The surface covered by this antibody Fv on its target, the ribonuclease P protein component from Eubacteriales, spans several strands and their neighbouring helices and loops. It is rich in lysine and arginine, with aromatic and small aliphatic residues among them. The structures are models, and every effect on binding comes from calculation, not from measurement.

Target sequence: MKKIYRLRKRRDFNYTYKKGKSVANQYLVLVYRRSGLPVTRAGFSVSKKFGKSVKRNRIRRQLKEIYRKRIPYVKEGFDLIFVVRKNARDVEFSKIEEAVDNLLRRAELFKEMG

Starting Fv: VH: QVQLQESGPGLVKPSETLSLTCTVSGGSISRGVYSWGWIRQPPGKGLEWIGSIDALGSTDYNPSLKSRVTISVDTSKNQFSLKMNSMTAADTAVYYCARIDAIVLKDDPEENTNYLGYWGQGTLVTVSS VL: QSALTQPPSVSGAPGQRVAISCTGSSANIGAGNGVHWYQQLPRTAPKLLIYGNDERPSGVPDRFSGSQSGTSASLVITGLQPEDEADYFCQSDDFSLDATVFGTGTKVTVL

The predicted pose of the binder on its target:
């Protein structure tokens, strides 16, 4: 995923946690706020108690790939954080994909269909 | 300024069920980034984690207490609750509620950890016949 | 059932340095789960003192510092003050227990 679409700095993560709205399902929490920037940036966060580093890296890679495919369809000007919940342990890729779409829809972050 | 306040009976008979409620003010319990916890402290002793719940009802319990504990959330009342069955004298303690905050790690913002950012004042529960 | 061990007590005179250890395992501190510290003044609720191993919340004096190495963590108080007399607890998550764990607690006495 290109760096311009990534939320990467601790300051930006913490600010989004503090000021953002949130929606959640059984697998993920989406925190989002309007940033005023011309692009939407997405970050992906997982607790160390979720599992060993291999498992944490795997779920992050899955989320990054799922989100990357949605970038053309997501509204611009937001900072997003996808936070992984414990129920996402060992869950199929397709279920995580559905969970991401569910949250983007409920946060009204998909571009309108013309 | 988030504030938490425990309420419930201060005296419980042996074998009965403890029921406590924590009322949250100055913030919304329905924010999905927070979890809400219960901790206890027997007089003169250390802190013991009981468990937590998030706004969606997902719970985490101390394994040694799990068979006797139920934590619930009522987002419409901005409250969460603890029920603990089969109380004994060993359960006499100050019971605290707390908000559990997430923080990203200093050198890796894609990893987080959880701490107890705000605590209630605590309520003493005595188990006595 | 505490997975985190602390000395029961430490003491020092005003102005001195005291250190409180928090000894864990590969399942908690050693997994990089972050260590948090709480101060409990007499007859009060615990209050967050240090989070994320070494970060101070607003309002906590810089004479309090934290560190983590391997499976252990340390809280250091420099320039010890009479108001620092309290109980101190470390806390971390434990992936083996799938639970949050607290340290056994340390009473700091100011002479």
């Amino acid at each position: 995923m290109k760096k311009i679409y990534r939320l990467r700095k601790r300051r930006d993560f913490n600010y989004t946690y503090k000021k953002g709205k949130s929606v959640a399902n059984q697998y993920l929490v989406l925190v989002y706020r309007r940033s005023g920037l011309p692009v939407t940036r997405a970050g992906f966060s997982v607790s160390k108690k979720f599992g060993k580093s291999v498992k944490r890296n795997r779920i992050r890679r899955q989320l990054k790939e799922i989100y990357r495919k949605r970038i053309p369809y997501v509204k611009e000007g937001f900072d997003l954080i996808f936070v992984v919940r414990k129920n996402a342990r060992d869950v199929e890729f397709s279920k995580i994909e559905e969970a991401v779409d569910n949250l983007l829809r409920r946060a009204e972050l998909f571009k309108e269909m013309g | 300024q988030v504030q938490l306040q425990e309420s419930g009976p201060g005296l419980v008979k042996p074998s009965e069920t403890l029921s406590l409620t924590c009322t949250v003010s100055g913030g919304s319990i329905s924010r999905g980034v927070y979890s809400w916890g219960w901790i206890r402290q027997p007089p003169g002793k250390g802190l013991e984690w009981i468990g937590s719940i998030d706004a969606l009802g997902s719970t985490d319990y101390n394994p040694s207490l799990k068979s006797r504990v139920t934590i619930s959330v009522d987002t419409s009342k901005n409250q969460f609750s603890l029920k603990m069955n089969s109380m004994t004298a060993a359960d006499t303690a100050v019971y605290y509620c707390a908000r559990i905050d997430a923080i990203v790690l200093k050198d890796d913002p894609e990893e987080n950890t959880n701490y107890l950012g705000y605590w209630g004042q605590g309520t003493l529960v005595t188990v006595s016949s | 059932q505490s997975a985190l061990t602390q000395p029961p007590s430490v003491s020092g005179a005003p102005g001195q340095r005291v250190a409180i250890s928090c000894t864990g395992s590969s399942a908690n501190i050693g997994a990089g789960n972050g260590v948090h510290w709480y101060q409990q003044l007499p007859r009060t609720a615990p209050k967050l003192l240090i989070y994320g191993n070494d970060e101070r919340p607003s309002g906590v004096p810089d004479r309090f510092s934290g560190s983590q190495s391997g499976t252990s963590a340390s809280l250091v108080i420099t320039g010890l003050q009479p108001e620092d007399e309290a109980d101190y607890f470390c806390q971390s998550d434990d992936f083996s227990l799938d639970a949050t764990v607290f340290g056994t607690g340390t009473k700091v006495t100011v002479l």

Numbering is sequential along each chain. Antibody residues are marked VH or VL, and unmarked residues belong to the target. Each mutant is built on and compared with the baseline, the best design so far.

## Mutant 1: VH L56F, VL A31G

With VH L56F and VL A31G, computed binding is essentially unchanged. In CDR-H2, phenylalanine keeps the leucine's contacts with Ala24 and Arg85 but loses Asn25, so a larger hydrophobic group seems tolerated. VL residue 31 only grazes Lys48 in either form. Neither mutation is kept.

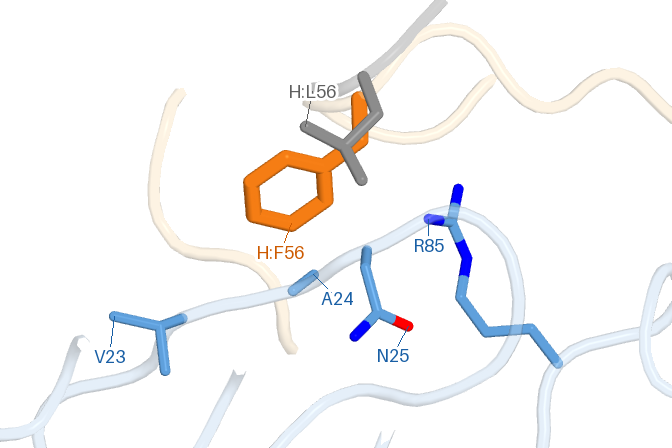
VH L56F beside Ala24, Asn25 and Arg85, with the old side chain gray, the new one orange and target residues blue. Only one of the repeated predictions is pictured each time, with dashes for its possible hydrogen bonds; the text goes by what most predictions agree on, which may be fewer bonds.

## Mutant 2: VH E111D, VL A31L

VH E111D with VL A31L has a neutral predicted effect. The shorter acid in CDR-H3 still pairs with Arg56 and Arg60 but gives up its salt bridge to Lys48. VL Leu31 hardly reaches that lysine, although VL Gly32 and VL Asn33 now engage it, perhaps compensating. The baseline stands.

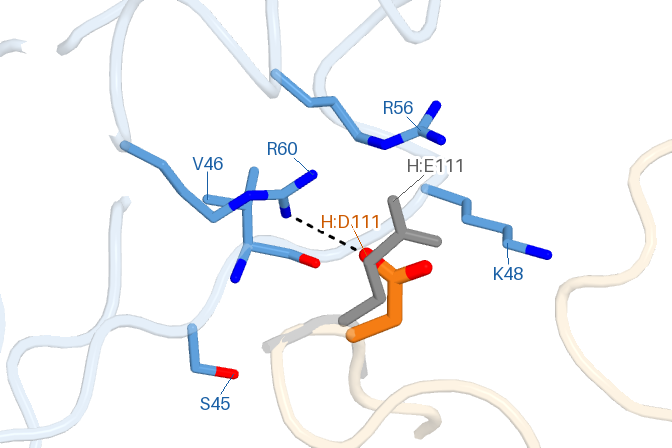
VH E111D with Lys48, Arg56 and Arg60.

## Mutant 3: VH S58E, VH A102L

The mutant carrying VH S58E and VH A102L is expected to be a much stronger binder. Where serine made little contact, VH Glu58 forms a salt bridge with Arg85, rests against Lys86 and hydrogen-bonds to Asn87, a good chemical match for this basic patch. VH Leu102 reaches Tyr17, with which alanine had no steady contact. Either could contribute, and both enter the baseline.

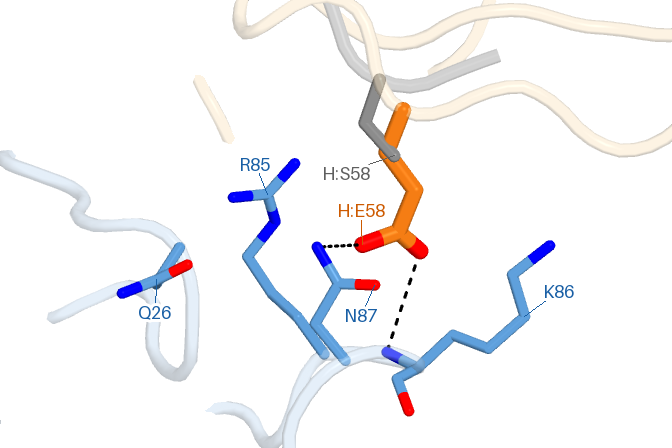
VH S58E with Arg85, Lys86 and Asn87.

## Mutant 4: VH D54N, VH L105F

Computed binding goes down with VH D54N and VH L105F. Neutral asparagine loses the aspartate's salt bridge to Arg85, and the nearby bond from VH Glu58 to Asn87 also disappears. VH Phe105 lies against Lys48 as leucine did. The lost charge is the likelier cause, though it is not isolated. Both mutations are dropped.

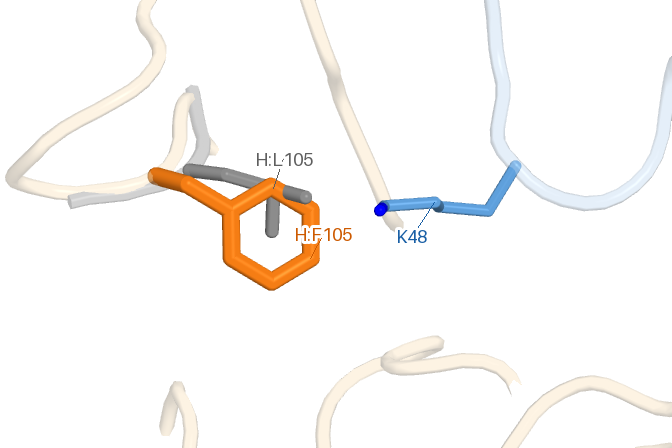
VH L105F beside Lys48.

## Mutant 5: VH G32F, VH N112F

VH G32F plus VH N112F is predicted to bind about as tightly as the baseline, which is retained. VH Phe32 exchanges glycine's backbone hydrogen bond to Ser22 for packing against Ser22, Val23, Ala24 and Val29. VH Phe112 loses asparagine's hydrogen bonds to Ser45 and the backbones of Val46 and Lys48, instead covering Ser45, Val46, Ser47 and Val83. The added packing may offset the lost bonds.

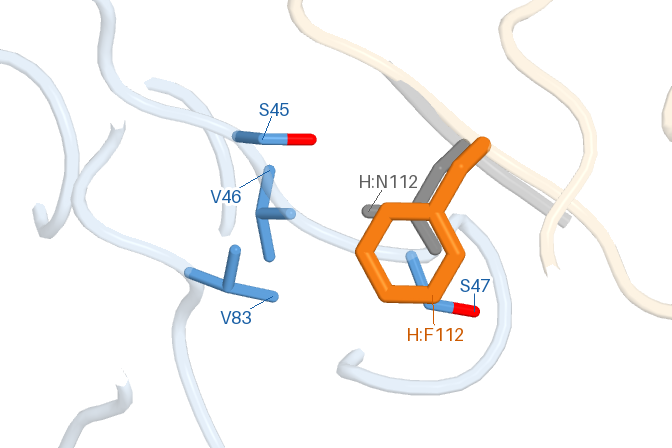
VH N112F with Ser45, Val46, Ser47 and Val83.

## Mutant 6: VH N112R, VL D93P

For VH N112R with VL D93P, the predicted effect is negative. Arginine hydrogen-bonds to Ser45 and Val84, but the backbone pairing with Val46 and Lys48 is lost, and a positive charge arrives on an already basic surface. VL Pro93 gives up the aspartate's contact with Lys49. Both changes plausibly worsen the charge match, and neither is kept.

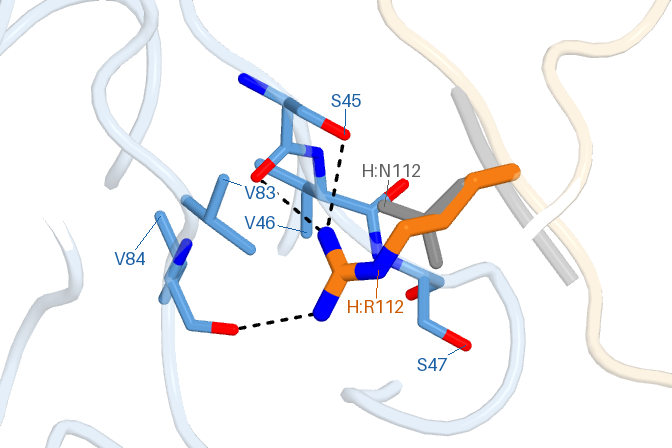
VH N112R with Ser45, Ser47, Val83 and Val84.

## Mutant 7: VH L102A, VL F95Y

The reversion VH L102A, paired with VL F95Y, leaves computed binding about level. Alanine now touches Tyr17 as leucine did, while neither aromatic at VL position 95 makes steady contact. This suggests that VH S58E supplied most of the gain in mutant 3. The baseline keeps VH Leu102 and VL Phe95.

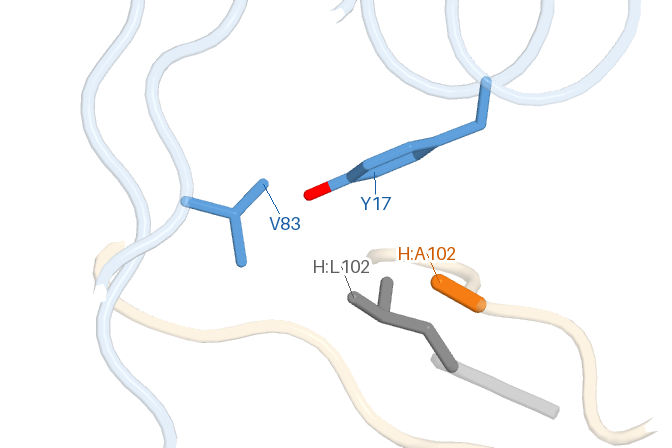
VH L102A with Tyr17 and Val83.

## Mutant 8: VH N112F, VL N33D

VH N112F combined with VL N33D is expected to be neither stronger nor weaker as a binder. Phenylalanine again covers Ser45 through Ser47 and Val83, this time preserving the backbone bond to Val46. VL Asp33 contacts Lys48 more than asparagine did but forms no salt bridge, so an acid near a lysine seems no guarantee of a gain. Neither is adopted.

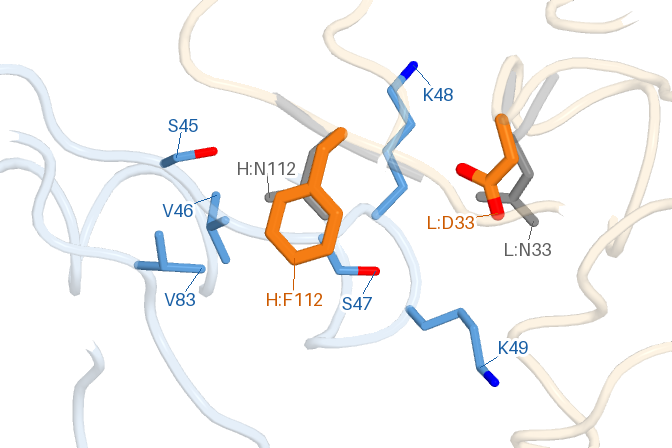
VH N112F and VL N33D with Ser45, Val46, Ser47, Lys48 and Val83.

## Mutant 9: VH T59A, VH V104L

With VH T59A and VH V104L, the Fv is predicted to bind more weakly. VH residue 59 only brushes Lys86 before and after. VH Val104 fits against Arg10, Phe13, Asn14 and Tyr17; leucine loses Asn14, and VH Pro109 loses Lys9. The longer side chain may sit less well on this helix face, although the threonine's removal could also matter. The baseline stays.

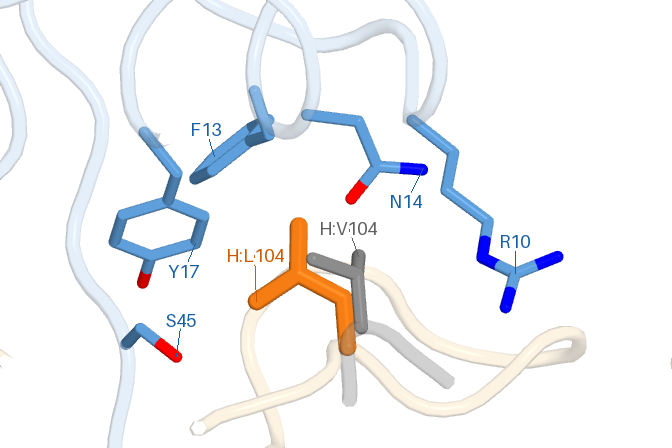
VH V104L with Arg10, Phe13, Asn14 and Tyr17.

## Mutant 10: VH G32L, VL D93Y

The predicted effect of VH G32L and VL D93Y is negligible. Leucine replaces glycine's backbone bond to Ser22 with packing against Ser22 and Val29. Tyrosine keeps the aspartate's contact with Lys49, which also gains a hydrogen bond from VH Asn114. An acid thus appears dispensable at VL position 93. Neither mutation is retained.

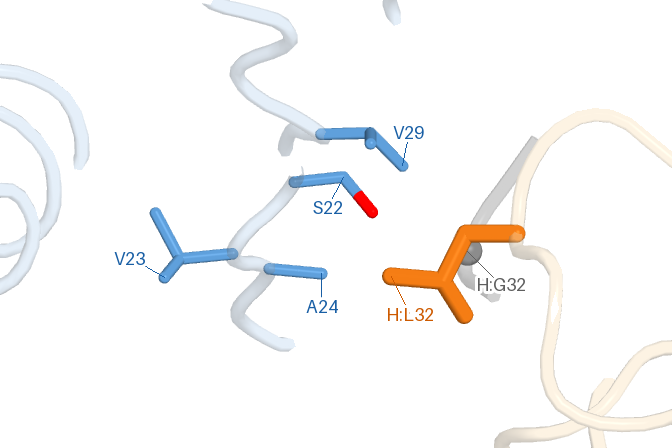
VH G32L with Ser22 and Val29.

## Mutant 11: VH V33I, VH E111D

Computed binding goes up with VH V33I and VH E111D, and both join the baseline. Isoleucine contacts Tyr17 as valine did. Aspartate keeps the salt bridges to Arg56 and Arg60 and loses the one to Lys48. These contacts do not explain the gain. VH E111D was part of the neutral mutant 2, which hints at the bulkier isoleucine, but the background and partner mutation differ.

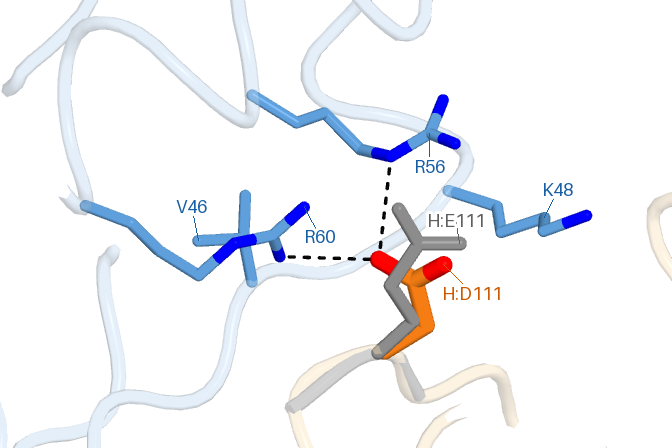
VH E111D with Val46, Lys48, Arg56 and Arg60.

## Mutant 12: VH G32L, VL F95W

VH G32L together with VL F95W is predicted to bind much like the baseline. Leucine lies against Ser22, Val23 and Ala24, where glycine now makes only marginal contact. Tryptophan rests on Lys52, as phenylalanine does in this baseline. Extra bulk at these sites seems accommodated without benefit, and neither mutation is carried forward.

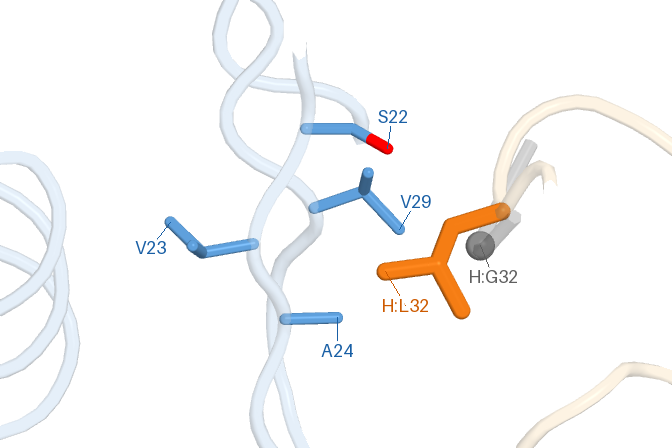
VH G32L with Ser22, Val23 and Ala24.

## Mutant 13: VH D54Y, VH N112V

VH D54Y with VH N112V is expected to be a weaker binder. Tyrosine touches Arg85 without replacing the salt bridge, and VH Leu56 loses that arginine too. Valine preserves both backbone bonds but drops the hydrogen bond to Ser45, a loss tolerated with phenylalanine. Together with mutant 4, this points toward the acid at VH position 54, without isolating it. Both mutations are discarded.

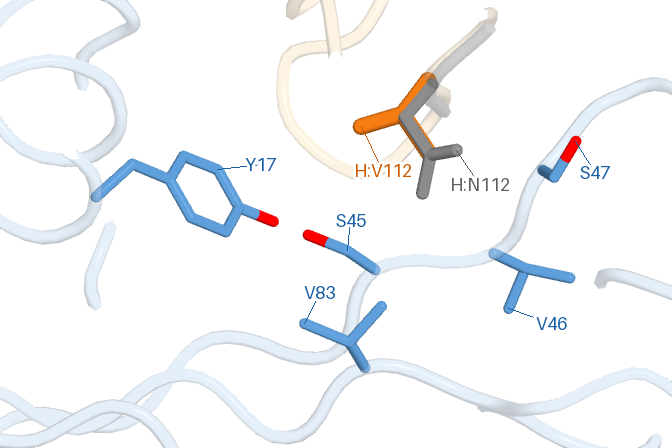
VH N112V with Ser45, Val46 and Ser47.

## Mutant 14: VH R31S, VH N112F

For VH R31S and VH N112F, computed binding barely moves. Serine loses arginine's hydrogen bonds to the backbones of Tyr17 and Gly20. Phenylalanine again trades hydrogen bonds for packing, and VH Asp111 loses both salt bridges. The contacts leave it unclear why so many losses cost so little. The baseline is unchanged.

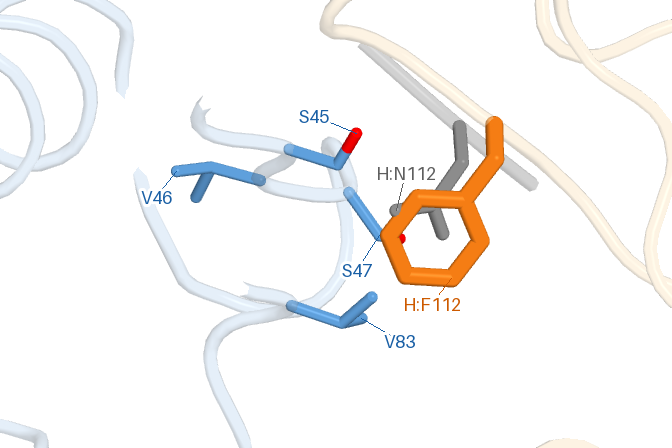
VH N112F with Ser45, Val46, Ser47 and Val83.

## Mutant 15: VH L56E, VH L102F

The predicted effect of VH L56E with VH L102F is strongly negative. Glutamate touches Ala24 and Arg85 but loses Asn25 and forms no salt bridge. An unpaired charge close to VH Asp54 and VH Glu58 may be costly in a site that suits leucine. VH Phe102 adds Val83 to the Tyr17 contact, and its bulk could also be responsible. Neither is kept.

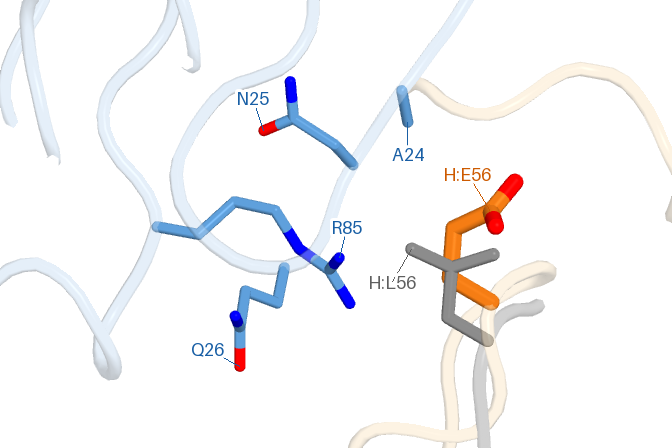
VH L56E with Ala24, Asn25 and Arg85.

## Mutant 16: VH L56V, VH N112D

VH L56V plus VH N112D is predicted to bind far more weakly. The shorter valine reaches only Ala24, losing Asn25 and Arg85. Aspartate keeps the bonds to Ser45 and Val46, but loses the backbone bond to Lys48 and finds no charged partner. Reduced packing, an unpaired acid or both may account for the drop. The baseline holds.

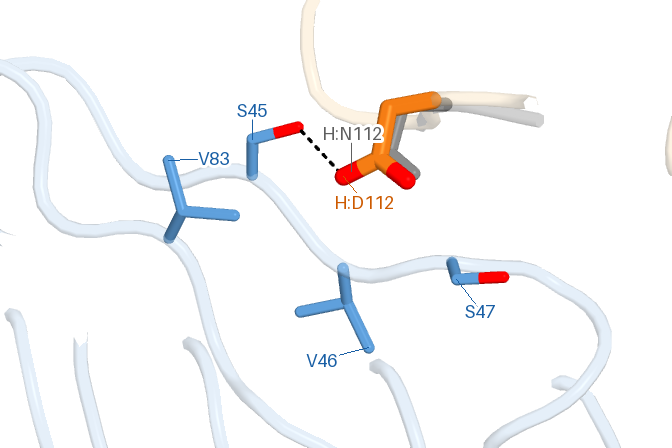
VH N112D with Ser45, Val46 and Ser47.

## Overall best design

The best design is mutant 11, which carries VH V33I, S58E, A102L and E111D with VL unchanged. Its interface is modelled with confidence, and it is predicted to bind far more tightly than the starting Fv.

Final Fv: VH: QVQLQESGPGLVKPSETLSLTCTVSGGSISRGIYSWGWIRQPPGKGLEWIGSIDALGETDYNPSLKSRVTISVDTSKNQFSLKMNSMTAADTAVYYCARIDLIVLKDDPEDNTNYLGYWGQGTLVTVSS VL: QSALTQPPSVSGAPGQRVAISCTGSSANIGAGNGVHWYQQLPRTAPKLLIYGNDERPSGVPDRFSGSQSGTSASLVITGLQPEDEADYFCQSDDFSLDATVFGTGTKVTVL

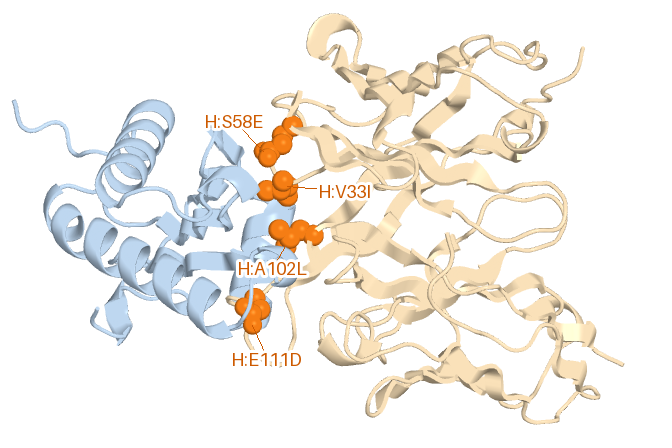
The final complex, with the target pale blue, the Fv pale orange and side chains that differ from the start as orange spheres.

## What the predictions favor

At Arg85, the predictions favor acids at VH positions 54 and 58, with a sizeable hydrophobic residue at VH position 56 over Ala24. The helix bearing Phe13 and Tyr17 suits aliphatic side chains, here VH Ile33, VH Val104 and the apparently less important VH Leu102. VH Glu110 and VH Asp111 meet the basic cluster of Arg56, Arg60 and Lys64, while VH Asn112 pairs with the backbone at Val46 and Lys48; phenylalanine is also tolerated at that position.

Because the mutations came in pairs, the cautions are inferences. They are to avoid removing the acid at VH position 54, shortening or charging VH Leu56, enlarging VH Val104, or placing a charge at VH position 112. Extra bulk at VH position 32 and the tested VL changes bring no predicted gain. Even on this basic surface, added acids appear most useful where they can form a salt bridge.